# A nanobody against orotate phosphoribosyltransferase

The target is orotate phosphoribosyltransferase from a Flavobacteriales bacterium.

Target sequence, possibly a single domain: MAIFNSPHIKTRVSAKRFFEKYSNLNNLKEILPTQIVDYKSTEKTCSFKIESFTEIQLELNEAIPYKKISLISKDYDLNISLNCFIEEEEEGKAIVYLEIDADVNFFTKSIVEKPLKNLLKTLSQKIKELK

Starting nanobody, numbered sequentially along the chain: QVQLQESGGGLVQAGGSLRLSCAASGGTVSLNVMGWFRQAPGKEREFVAASISSVDSTYYADSVRGRFTISRDNAKNTVYLEMNSLKPEDTAVYYCAADRPIRFYIDRPEQYSFWGQGTQVTVSS

A model of the two together, with the target as the first chain:
């Protein structure tokens, strides 16, 4: 089990606005960093490639209004989740933090560690810059 | 159609060395992941080593770390396995495997799209 965390991100948008927009996976395209290519989506599913990796397919697993958006891998032999936690900080602003939970073996962890840490870093910056 | 052909197998005494080669043909774009698996009689196919070009990294099973070296010639789409300090336990059919993308489990045979026919390595005591 490997867990990758972003820092806590203070947003310029409310918890409600953040949740309502990004619980629709079509809207994630707006905040994708350059490592993500071939992004395709519906409201509840998405697929993409990270750099030279094979395509990843995710689906919306859990959406707790104004508090959590959770995506899980659709591939039965890949056990990865992306969790977005949202907390109200002040009126009109939120604290957001991201977690990637990868239930992978030693080799896979060593292969994905740098790409996933980089992804979290760049995605966090995109979220911080939202208006 | 990508085809992989292994060579260099044979009989060697314990403590000896062998160098395996695997040439990829088919005239297609470079294979990002190339590696070796082996299968001893009565056992499942097990991971030996892999090389991933895009991240310039190599990976080894614990049983061969320090004794085997994987290397590549990307211009020839060829991967090599230099096997030193061979033991009777290394006796197996060695298979070359490859894929274009990086998949999430490089140590799993089902994650590789292309396979060679195998070459026998026998280490006598």

Every structure and binding outcome here comes from computational prediction, not measurement.

## CDR3 positions 101 to 104

For the p.Ile102Glu mutant, the interface with the target is predicted to bind far worse. In the starting binder, Ile102 of CDR3 lies against target Ser52 and Phe53, and its backbone hydrogen-bonds to the backbones of target Ser52 and Thr54. The mutant has no reliable modelled pose. A likely reason is that a charged carboxylate is costly to bury against an aromatic ring.

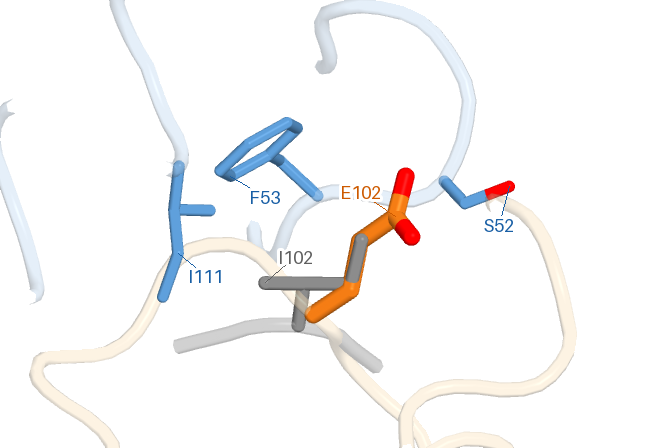
The p.Ile102Glu mutant laid onto the earlier pose near target Ser52, Phe53 and Ile111, with the old side chain gray, the new one orange and target residues blue. Only one of the repeated predictions is pictured each time, with dashes for its possible hydrogen bonds; the text counts only contacts that most of the models share.

Once p.Pro101Glu is made, the binder is expected to grip the target more tightly than the starting design does. Proline here only rests against target Thr54. Glutamate keeps that contact, adds a hydrogen bond to Thr54 and forms a salt bridge with target Lys49, so charge pairing plausibly explains the gain. This mutant becomes the working design.

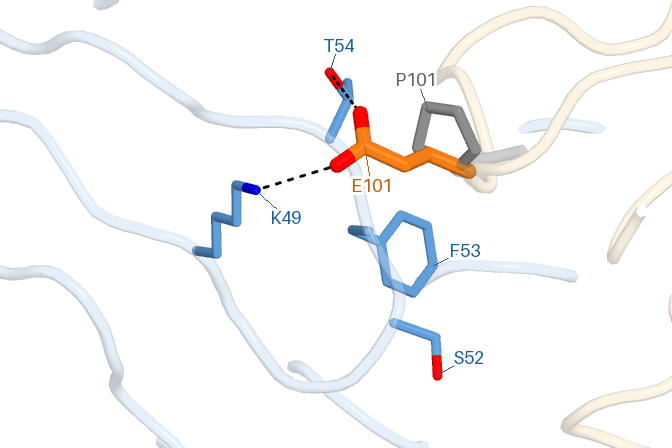
Binder p.Pro101Glu with target Lys49, Ser52, Phe53 and Thr54.

In this model, p.Glu101Lys with p.Ile102Val appears to leave the binder much worse at binding the target. No dependable pose emerges. Lysine would put a positive charge where glutamate pairs with target Lys49, and valine offers target Phe53 one carbon fewer. Their effects cannot be separated, and neither is kept.

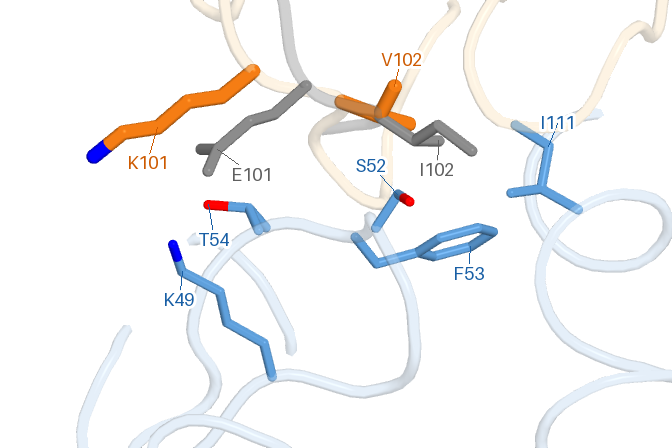
Binder p.Glu101Lys and p.Ile102Val with target Lys49, Ser52, Phe53 and Thr54.

The binder bearing p.Phe104Ile is predicted to engage the target far less tightly than the working design does. Binder Phe104 sits among target Phe53, Thr54, Ile56 and Leu78, with a backbone hydrogen bond to target Thr108. The mutant cannot be placed with confidence. Isoleucine is also hydrophobic, so the ring's reach and flat shape probably matter. Phe104 stays.

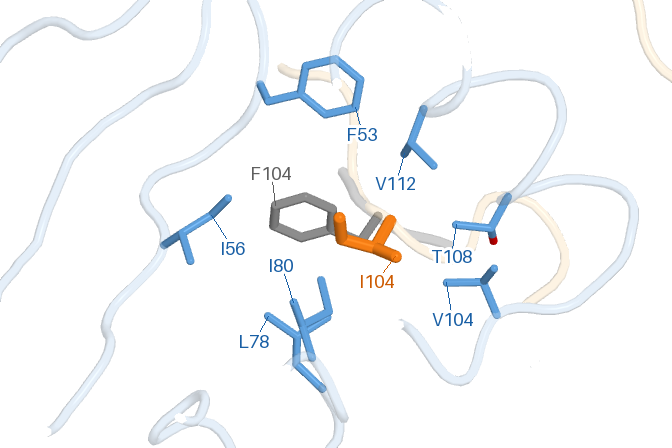
Binder p.Phe104Ile with target Phe53, Ile56, Leu78, Thr108 and Val112.

With p.Ile102Phe, the binder's computed hold on the target becomes much looser. Again there is no trustworthy pose to inspect. A bulky ring may not fit beside target Ser52 and Phe53 while the backbones stay paired. Together with the glutamate result, this suggests that the site selects for shape as well as hydrophobicity. Ile102 stays.

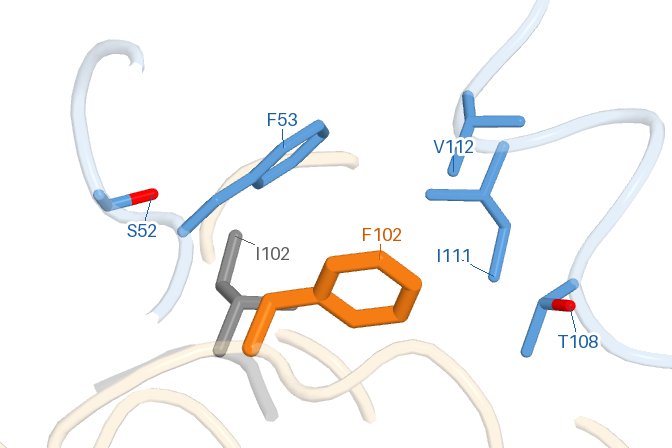
Binder p.Ile102Phe with target Ser52, Phe53, Thr108, Ile111 and Val112.

## Around binder Tyr105

For the mutant combining p.Ser54Glu and p.Tyr105His, the predicted affinity declines. In CDR2, Ser54 only grazes target Ser52. Glutamate hydrogen-bonds to that serine but comes close to the like charge of target Glu51.

In CDR3, Tyr105 hydrogen-bonds to the backbone of target Asp77 and lies against target Asp77, Val104, Asn105 and Thr108. Histidine keeps the Asp77 interactions and hydrogen-bonds to Thr108, but loses the other packing. Binder Gln111 gains a hydrogen bond to Asp77, while binder Arg108 loses its salt bridge there. Repulsion and reduced packing may both outweigh the new bonds, and the pair is dropped.

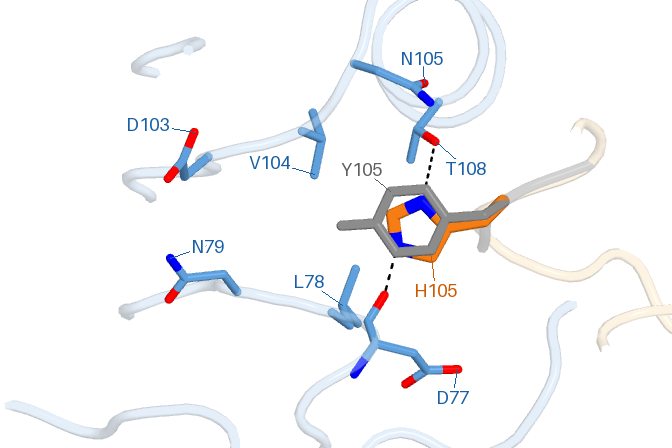
Binder p.Tyr105His with target Asp77, Val104, Asn105 and Thr108.

For the mutant with p.Glu101Arg and p.Tyr105Phe, the modelled interface binds worse. Arginine packs against target Lys49, Phe53 and Thr54, but gives up the hydrogen bond to Thr54 and exchanges the salt bridge for a clash of like charges. Phenylalanine, lacking tyrosine's hydroxyl, loses the bond to the backbone of target Asp77 and settles against target Leu78 and Val104. Either change could account for the decline, and neither is retained.

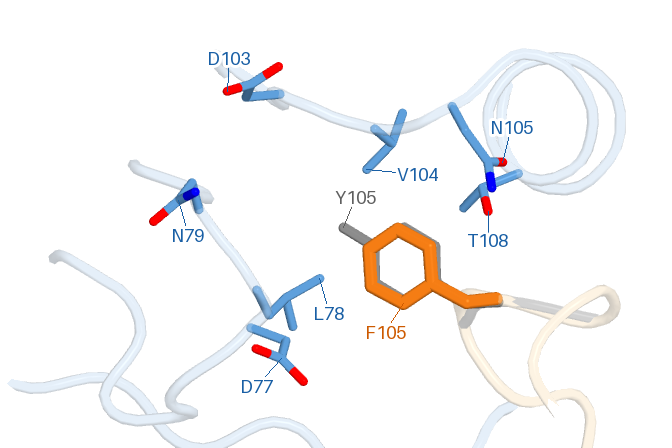
Binder p.Tyr105Phe with target Asp77, Leu78, Val104, Asn105 and Thr108.

## The target helix and neighbouring loops

Once p.Val55Leu and p.Asp107Glu are made, the binder is expected to grip the target more tightly than the working design does. Val55 in CDR2 has no lasting target contact, whereas the longer leucine reaches Ile111 on the target helix. In CDR3, Glu107 does what aspartate did, hydrogen-bonding to target Asn105 and resting on target Phe107.

Elsewhere, binder Tyr59 picks up target Ser110, and binder Phe104 loses touch with target Ile56. Added hydrophobic packing is a plausible explanation, although neither replacement is tested alone. Both enter the working design.

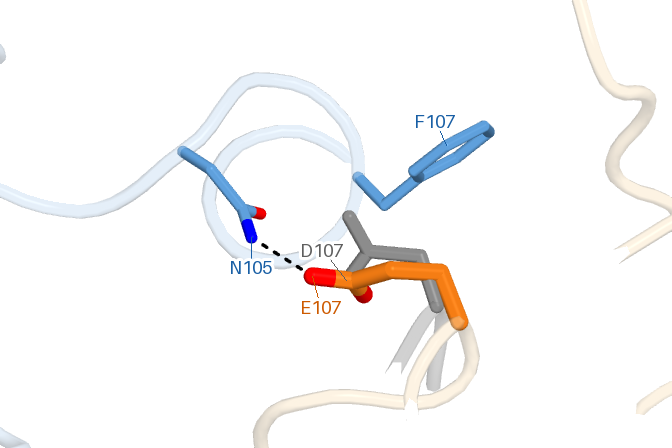
Binder p.Asp107Glu with target Asn105 and Phe107.

In this model, p.Ser54His with p.Phe104Met appears to leave the binder far worse at binding the target. Histidine leans on target Ser52, which serine scarcely reached. Methionine retains target Leu78, Val112 and the backbone bond to Thr108, and adds packing on Ile80 and Thr108, but abandons Phe53 and Thr54.

Binder Tyr105 also shifts its hydrogen bond from the backbone of target Asp77 to that of target Asp103, and binder Tyr59 leaves target Ser110. Losing the ring is a likely cause, given the isoleucine result, though histidine may contribute. The working design is unchanged.

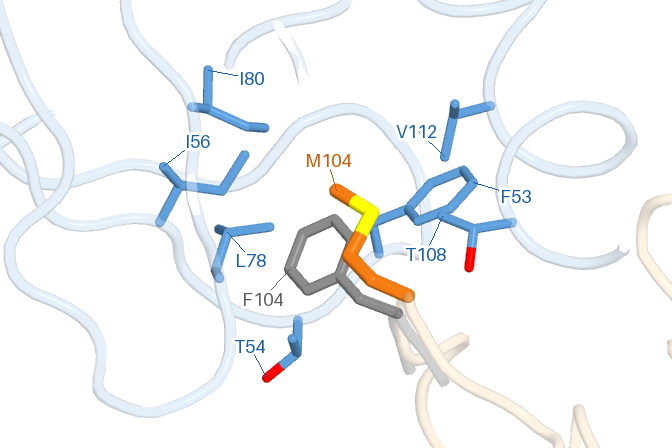
Binder p.Phe104Met with target Phe53, Thr54, Leu78, Ile80, Thr108 and Val112.

The binder bearing p.Glu101Leu and p.Tyr105His is predicted to engage the target less tightly than the working design does. Leucine touches target Ser52 and Thr54 but cannot reproduce the salt bridge to Lys49 or the hydrogen bond to Thr54. Histidine again bonds to target Asp77 and Thr108, while covering less surface than tyrosine, which here also reaches target Leu78 and Asn105. Both losses may count, and both replacements are set aside.

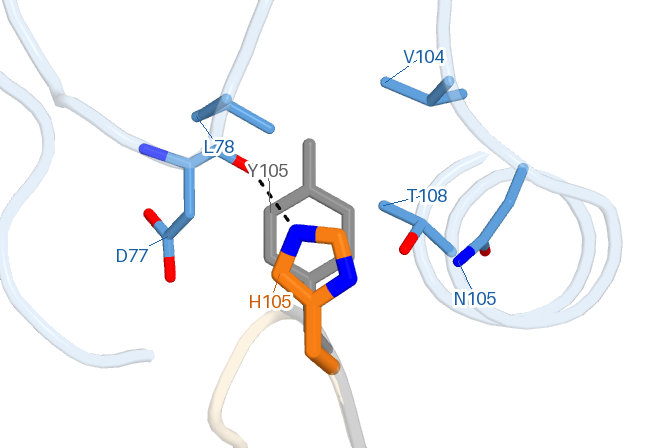
Binder p.Tyr105His with target Asp77, Leu78, Asn105 and Thr108.

With p.Tyr59Leu and p.Asp99Glu, the binder's computed hold on the target becomes tighter. In CDR2, leucine keeps tyrosine's packing on target Phe107 and Ile111, a suitably nonpolar surface, but no longer reaches Ser110. Position 99 in CDR3 makes no persistent target contact with either acid. The contacts do not explain the gain or show which replacement supplies it. Both are carried forward.

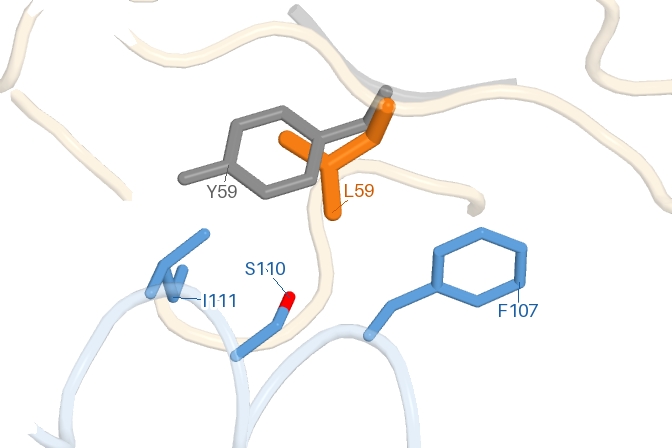
Binder p.Tyr59Leu with target Phe107, Ser110 and Ile111.

For the mutant combining p.Ile102Val and p.Phe104Glu, the predicted affinity falls sharply. The model finds no convincing pose. Glutamate would bring a charge into the hydrophobic site formed by target Phe53, Leu78 and Val112. That seems the larger disturbance, but the smaller valine next to Phe53 may add to it. Neither is adopted.

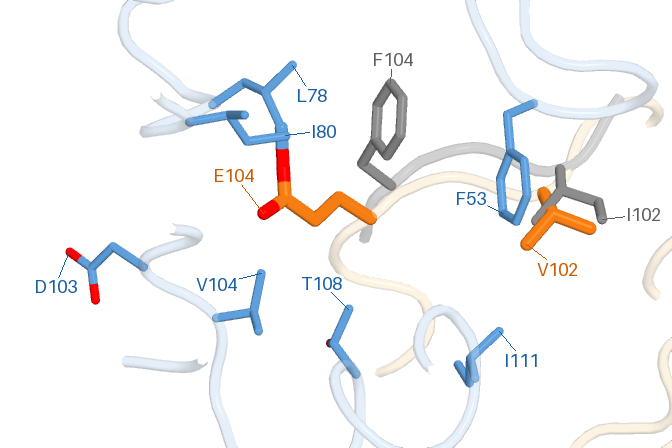
Binder p.Ile102Val and p.Phe104Glu with target Phe53, Leu78, Ile80, Thr108 and Ile111.

For the mutant with p.Leu59Phe and p.Ile102Val, the modelled interface binds worse. Phenylalanine keeps target Phe107 and Ile111 and regains Ser110. Valine preserves isoleucine's backbone pairing and its packing on target Ser52 and Phe53, so it does not necessarily disrupt the pose. Binder Asn32 and Ser54 even gain hydrogen bonds to target Ser52, and binder Tyr105 gains contact with target Thr108. These contacts leave the decline unexplained, and the pair is discarded.

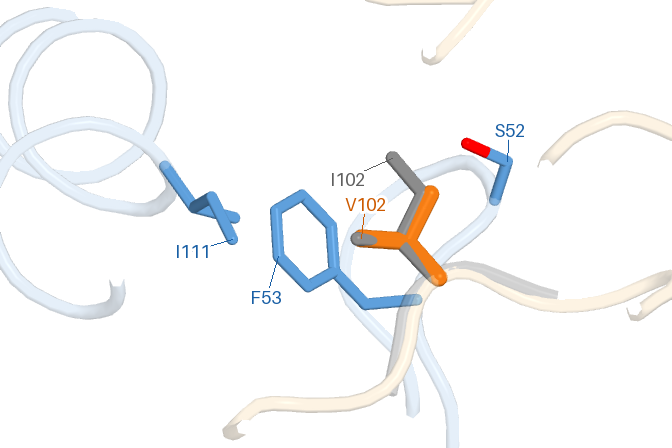
Binder p.Ile102Val with target Ser52, Phe53 and Ile111.

Once p.Phe104Thr is made, the binder is expected to grip the target far more loosely than the working design does. Threonine retains the backbone bond to target Thr108 and packing on Leu78, but loses Phe53, Thr54 and Val112. This small, polar side chain probably leaves much of the hydrophobic site unfilled. Phe104 is retained.

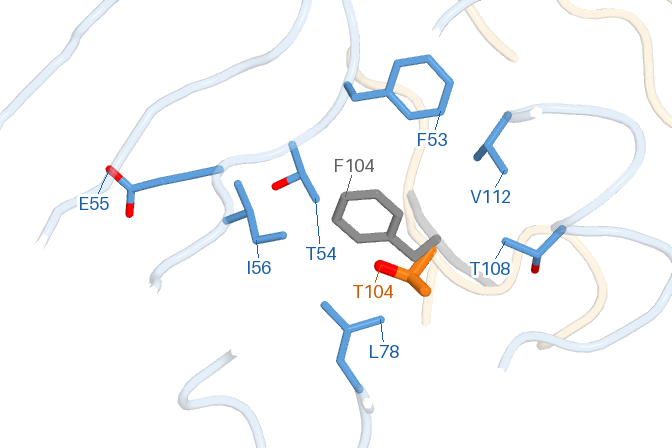
Binder p.Phe104Thr with target Phe53, Thr54, Leu78, Thr108 and Val112.

In this model, p.Phe104Ile, now made in the current working design, again appears to leave the binder much worse at binding the target. This time there is a pose to read. Isoleucine touches target Leu78 and Thr108 and keeps the backbone bond, but misses Phe53, Thr54 and Val112. Binder Leu59 also loses target Phe107. The short, branched side chain seems unable to span the site as the ring does, and it is not kept.

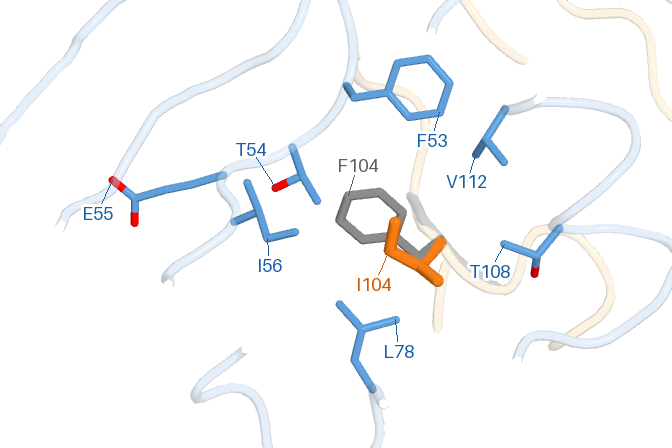
Binder p.Phe104Ile with target Phe53, Thr54, Leu78, Thr108 and Val112.

## The whole interface

The best design overall carries p.Val55Leu, p.Tyr59Leu, p.Asp99Glu, p.Pro101Glu and p.Asp107Glu. It is predicted to bind far better than the starting nanobody, with a confidently modelled interface.

Final sequence: QVQLQESGGGLVQAGGSLRLSCAASGGTVSLNVMGWFRQAPGKEREFVAASISSLDSTLYADSVRGRFTISRDNAKNTVYLEMNSLKPEDTAVYYCAAEREIRFYIERPEQYSFWGQGTQVTVSS

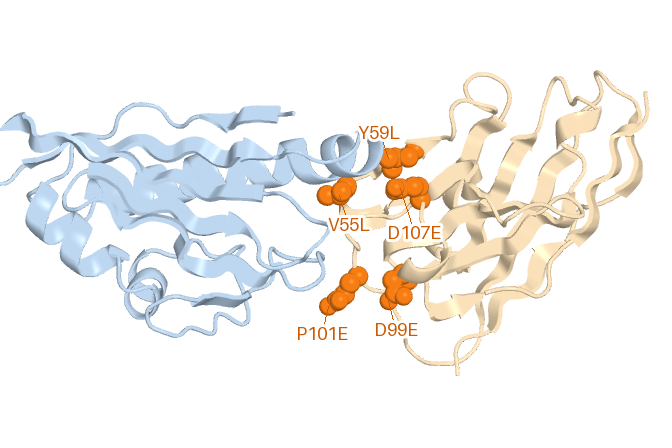
The final complex, with the target pale blue, the binder pale orange and side chains that differ from the start shown as orange spheres.

The predictions favor a CDR3 anchored by Ile102 and Phe104. Binder position 102 suits a medium, branched hydrophobic side chain beside target Phe53, with its backbone paired to target Ser52 and Thr54. Position 104 suits an aromatic ring spanning target Phe53, Thr54, Leu78 and Val112.

Around these anchors, they favor Glu101 for pairing with target Lys49, and Tyr105 for combining broad packing with a hydrogen bond to the backbone of target Asp77. Binder Glu107 bonds to target Asn105, and binder Arg108 forms a salt bridge with Asp77. The target helix around Phe107 and Ile111 takes hydrophobic cover from framework Phe47, CDR2 Ile52, Leu55 and Leu59, and CDR3 Ile106. The individual contributions of Leu55, Leu59, Glu99 and Glu107 remain unresolved.

The predictions argue most clearly against glutamate or phenylalanine at binder position 102, and against trading the ring at 104 for a smaller side chain. On the weaker evidence of paired replacements, they also disfavor a positive or nonpolar residue at 101, valine at 102, methionine or glutamate at 104, histidine or phenylalanine at 105, phenylalanine at 59, and glutamate or histidine at 54.